User: Which surface of the target does this minibinder cover? The target is the crossover junction endodeoxyribonuclease RuvC from Staphylococcaceae.

Target: MSIYIGLDLSFAKTGYAVVEVINGKPKLLDYGLIKNDPNQTEQERIEYNVIAIDFLASQYRPDVIVKEASVVGRSSTAMPVLKTHGAYELRMYSRYKLFDFHNASIKKWARNVLNVKDNDKKMVGEAVERKYGTVDGLYTPRGKYIDDIGDAIACVTAFLEREEIIEKGVNESED

Starting binder: MESFTEKQIRNHKALLAKLEAGEELTEFDKNLLAAANEFFEQYDEEGPSIEAVKAFIAHQESLL

Computed backbone of the complex, before any changes:
Amino acid sequence: MSIYIGLDLSFAKTGYAVVEVINGKPKLLDYGLIKNDPNQTEQERIEYNVIAIDFLASQYRPDVIVKEASVVGRSSTAMPVLKTHGAYELRMYSRYKLFDFHNASIKKWARNVLNVKDNDKKMVGEAVERKYGTVDGLYTPRGKYIDDIGDAIACVTAFLEREEIIEKGVNESED
Amino acid sequence: MESFTEKQIRNHKALLAKLEAGEELTEFDKNLLAAANEFFEQYDEEGPSIEAVKAFIAHQESLL
């Protein structure tokens, strides 16, 4: 039995997913959003995010915490995200195994799961539901994909497949 | 959809009820108790404190 956390790490909203693996079979234990207060300072918002992630990790005691690697941005809007990645890494690296998933595309993963070539922006959500069944809250009532949540689930799942911890493709059996 | 803060409140209230009733704790319950105590650094000679769980609930409720 092993436990993995996936993060869609960002400044204002961070998606998270918790996946349990037993005998190569993934089970989605938990997922959601960590949102900070936009009325606080940048430092306070980053601190809240990182402390919430630390608390989440303390509850589930993951074997690996997975995120997409931060990219070097040239935009001022990228700077708070990069600071958040740095703060997360500094807080967590000594107590948890952290994995930055490089050269990964959750869209490429989704296309492989669905065996399609489409670039439909809902395909990541469809691939997630193909893997895990119905995921409550993955879409708004109007059917809009909630990418913070879905991308966190996709990130950890793509990692598990790439590392051969679970089988690639559609898992039809386990819920 | 339930927020992260709402989930923490619900989970810790369920844990608090078990602790007050003297019920057996699952592995998740034990991790949750330990995490709440680490959050407030409230370990004492008798082990993890129920008061840390109460404090964590109050802290999370203040964020709503």

Model: It covers a target helix bearing Tyr48, Ile51, Ala52, Phe55, Leu56, Ser58, Gln59 and Tyr60, the loop residue Arg61, and nearby strands carrying Tyr16, Asp30, Tyr31 and Ile34. All three binder helices take part. The structures and binding effects here are computed, so treat them as plausible estimates rather than measurements.

User: What does F28D do in the binder's second helix?

Model: It is expected to reduce affinity. Binder Phe28 rests against target Tyr60, and with aspartate the complex has no reliable pose. A short, charged side chain is probably a poor partner for that aromatic ring.

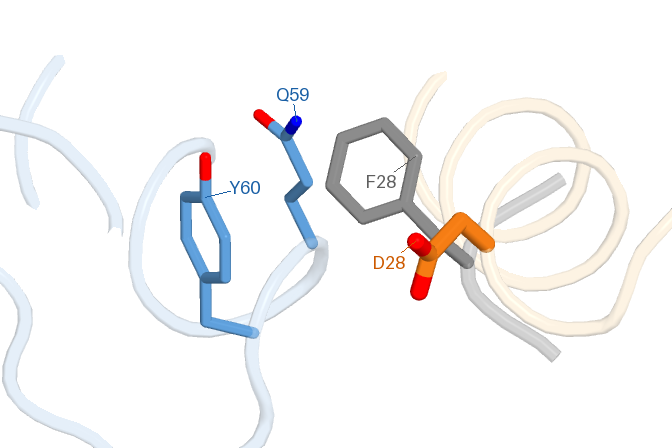
F28D beside target Gln59 and Tyr60, with the old side chain gray, the new one orange and target residues blue. In every panel, a dashed line is a polar contact in that particular model; the discussion ignores those that don't recur across predictions.

User: And T5P in the first helix?

Model: Predicted affinity increases, making this design the incumbent, the one that further substitutions build on and are compared with. Threonine and proline both only graze target Tyr48, so contacts do not explain the gain. Proline may help by stiffening the start of the helix.

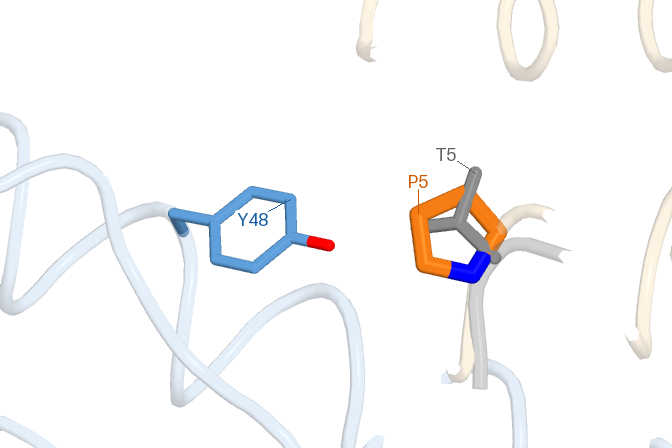
T5P with target Tyr48.

User: What about A35W in the second helix?

Model: It ranks far worse. Binder Ala35 sits against target Phe55, and tryptophan leaves the binder's placement uncertain. The large indole probably cannot fit where a methyl group does.

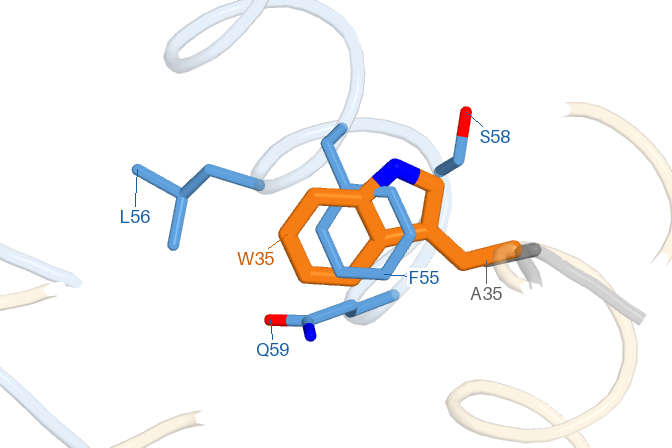
A35W laid onto the earlier design's pose, with target Phe55, Leu56, Ser58 and Gln59.

User: How does F56Y fare in the third helix?

Model: The substitution is predicted to be deleterious. Either ring lies against target Phe55, so no lost contact accounts for it. The added hydroxyl may be awkward in nonpolar surroundings.

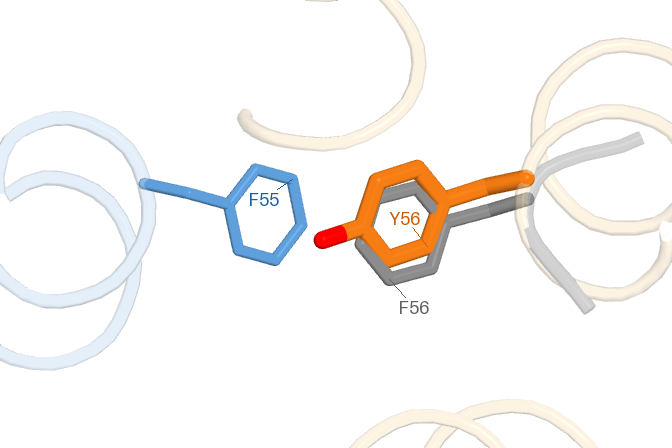
F56Y with target Phe55.

User: What happens with E38D?

Model: Predicted affinity is about the same, and the incumbent stays. Glu38, in the binder's second helix, just brushes target Ser58, while the shorter aspartate makes no lasting contact. That touch seems to matter little.

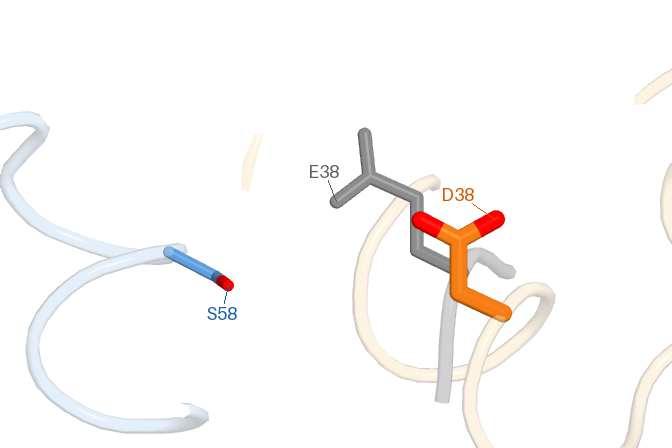
E38D with target Ser58.

User: And Q8M in the first helix?

Model: Predicted affinity decreases sharply. Binder Gln8 leans on target Phe55 and hydrogen-bonds to Gln59, whereas the methionine design cannot be placed with confidence. Methionine is similar in size but lacks the amide, which suggests that the hydrogen bond matters.

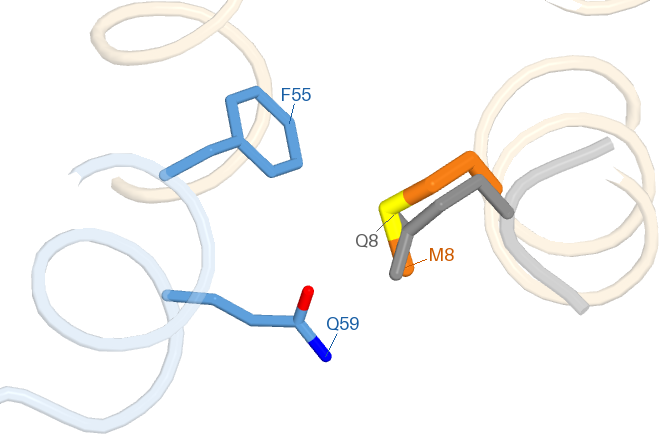
Q8M with target Phe55 and Gln59.

User: What does N31D do in the second helix?

Model: It is expected to reduce affinity greatly. Binder Asn31 nestles against target Gln59 and Arg61, hydrogen-bonding to the Gln59 backbone and to Arg61. With aspartate, no dependable pose emerges. Although an acid might seem suited to arginine, it lacks the amide's donor group, which the backbone bond may require.

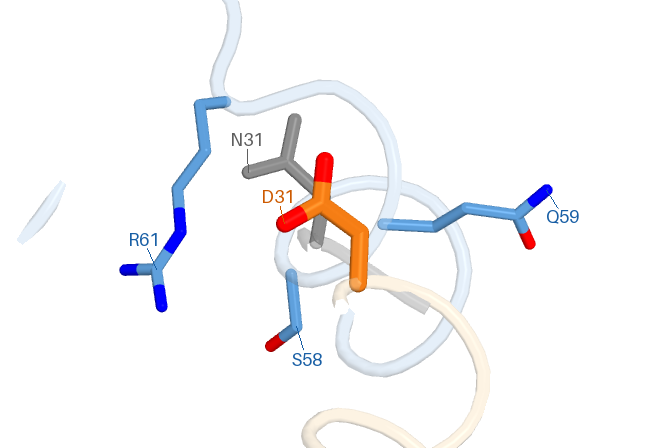
N31D with target Ser58, Gln59 and Arg61.

User: And N31S at the same position?

Model: This design also ranks far worse, with its position on the target unresolved. Serine can donate a hydrogen bond, but is probably too short to reproduce asparagine's contacts with target Gln59 and Arg61.

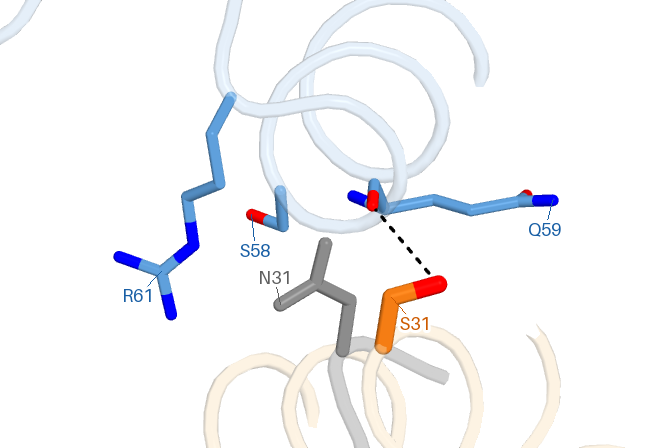
N31S with target Ser58, Gln59 and Arg61.

User: How about A35S?

Model: It is expected to enhance affinity greatly and becomes the incumbent, keeping T5P. Binder Ser35 trades alanine's packing on target Phe55 for a hydrogen bond to Ser58. The surroundings shift too: binder Phe4 gains contact with Phe55, Gln8 and His12 stop packing on that ring, and Phe39 leaves target Ile51. Serine probably suits the site because it adds a hydroxyl with little of the bulk that tryptophan brings, though the repacking may contribute.

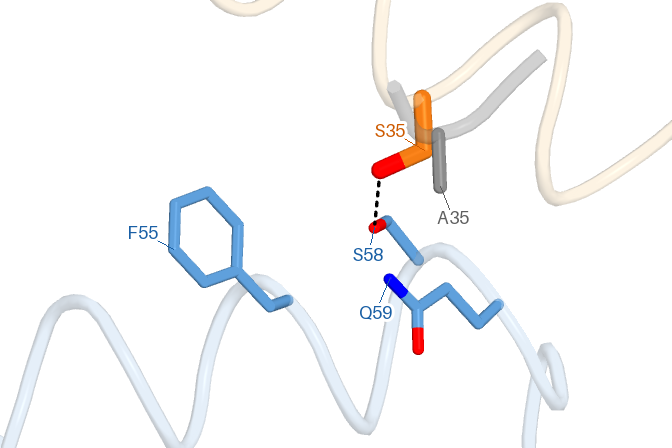
A35S with target Phe55, Ser58 and Gln59.

User: What does F39V do in the second helix?

Model: Predicted affinity decreases. Valine still meets target Phe55, as phenylalanine does, but it presumably covers less of the ring, and its branched shape is less comfortable in a helix.

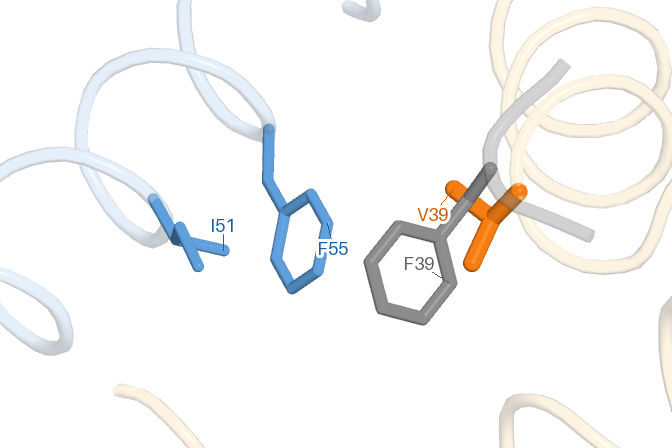
F39V with target Ile51 and Phe55.

User: And A34E in that helix?

Model: It is predicted to be neutral and is not carried forward. Binder Ala34 hardly reaches target Arg61, while glutamate forms a salt bridge with it. The attraction may be offset by the cost of shedding water and restraining flexible side chains.

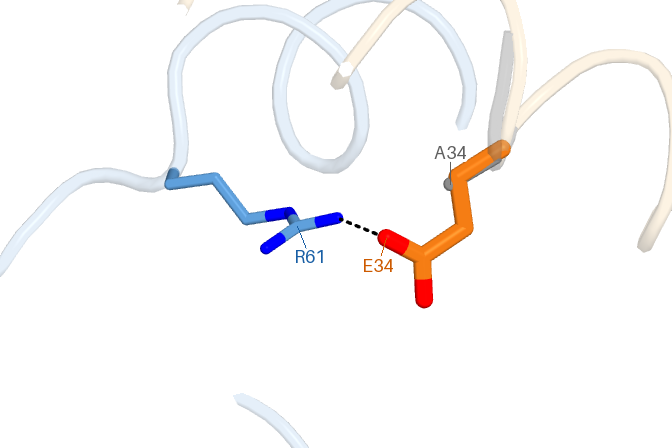
A34E with target Arg61.

User: What about E46N in the binder's loop?

Model: It ranks about level with the incumbent, which stays. Neither residue holds a contact with the target, consistent with this charge having little role in binding.

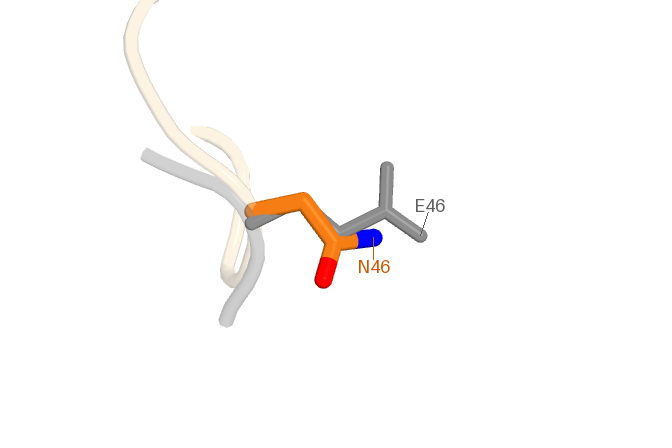
E46N, with no target residue close enough to draw.

User: And S49E in the same loop?

Model: This one ranks worse. Neither serine nor glutamate engages the target, so the interface offers no explanation. Serine might cap the start of the binder's third helix, a job glutamate does less well.

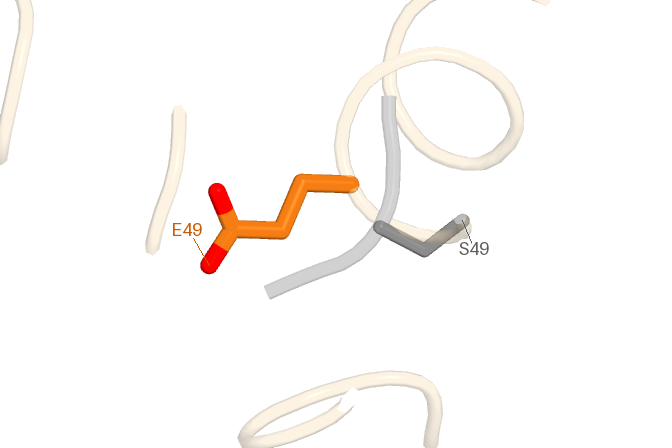
S49E, with no target residue near enough to show.

User: How does G47I fare, also in that loop?

Model: It is predicted to be deleterious, although neither residue has a stable target contact. One possibility is that the loop needs backbone angles that glycine adopts easily and isoleucine resists.

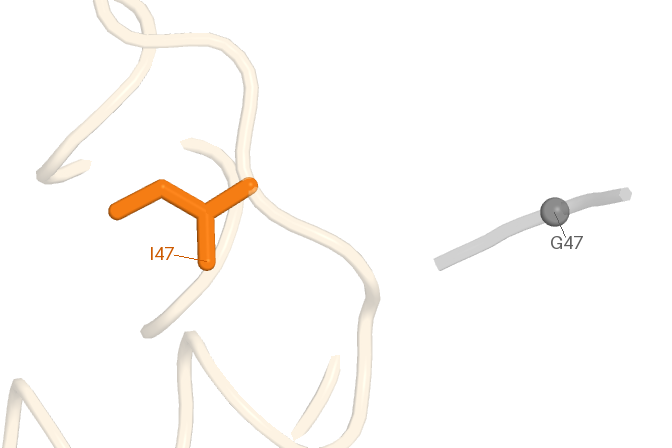
G47I with the old binder laid onto the new pose and no target residue within drawing range.

User: What does K7F do in the first helix?

Model: A large decrease in affinity is predicted. Binder Lys7 forms a salt bridge with target Asp30 and hydrogen-bonds to Tyr16 and the Tyr31 backbone. A phenyl ring can supply none of these bonds, which likely explains why the design has no trustworthy pose.

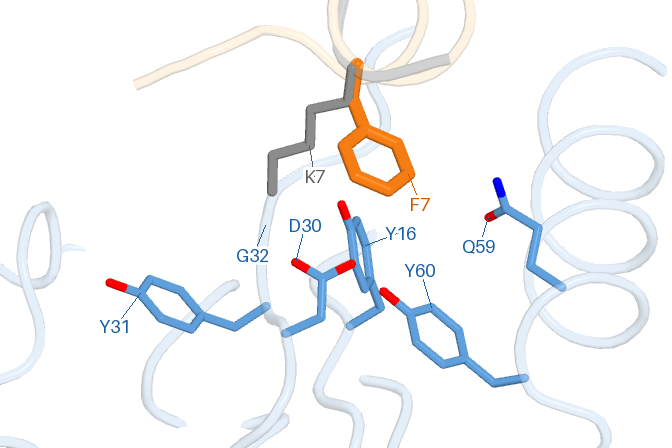
K7F with target Tyr16, Asp30, Tyr31, Gly32, Gln59 and Tyr60.

User: And F4M in that helix?

Model: Predicted affinity is essentially unchanged, so the incumbent stands. Binder Phe4 lies against target Tyr16, Ile34, Ala52 and Phe55. Methionine keeps Tyr16 and Ile34 but gives up the others, and binder Met1 loses target Tyr31. A flexible hydrophobic side chain apparently serves about as well as the ring here.

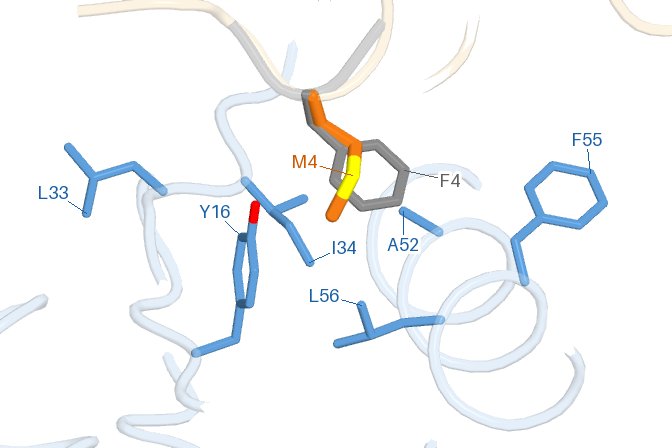
F4M with target Tyr16, Leu33, Ile34, Ala52, Phe55 and Leu56.

User: What happens with N31Y?

Model: The design ranks far worse. Binder Asn31 hydrogen-bonds to the backbone of target Gln59 and fits against Gln59 and Arg61, while tyrosine yields no convincing bound arrangement. Together with aspartate and serine, this suggests that the site depends on both the amide's chemistry and its size.

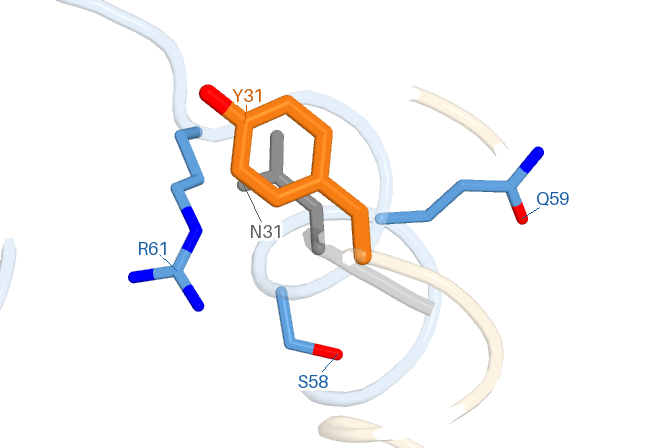
N31Y with target Ser58, Gln59 and Arg61.

User: Which design is best overall, and what does this target want from a binder?

Model: The best is T5P+A35S, which ranks far better than the start and has a confidently predicted interface.

Final binder: MESFPEKQIRNHKALLAKLEAGEELTEFDKNLLASANEFFEQYDEEGPSIEAVKAFIAHQESLL

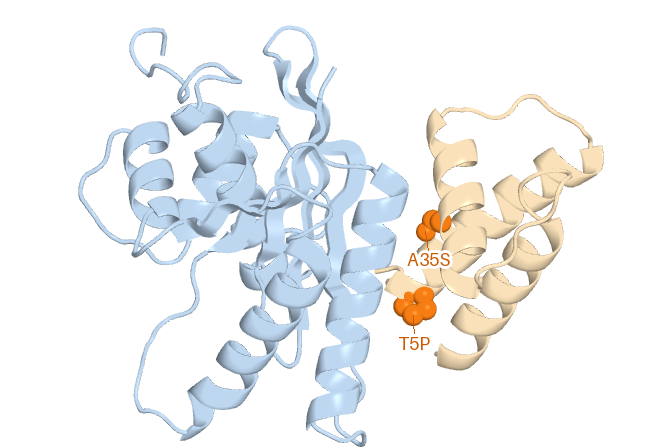
The whole final complex, with the target pale blue, the binder pale orange and the side chains that differ from the start as orange spheres.

The predictions favor closely matched polar side chains at the binder's hydrogen-bonding positions: Lys7 for target Asp30, Tyr16 and the Tyr31 backbone, Gln8 for Gln59, Asn31 for the Gln59 backbone, and a small Ser35 for Ser58.

Around these they favor hydrophobic packing, with binder Phe28 on target Tyr60, Phe39 and Phe56 on target Phe55, and phenylalanine or methionine at binder position 4 against Tyr16 and Ile34. Binder Met1, Leu32 and Leu63 also pack against the target, but their preferences are untested. Binder Pro5, Gly47 and Ser49 are favored too, perhaps for shaping the binder itself, while positions 34, 38 and 46 tolerate the substitutions tried.

The predictions argue against nonpolar replacements at binder positions 7 and 8, replacing Asn31, bulk at 35, an acid at 28, a smaller side chain at 39 and an added hydroxyl at 56.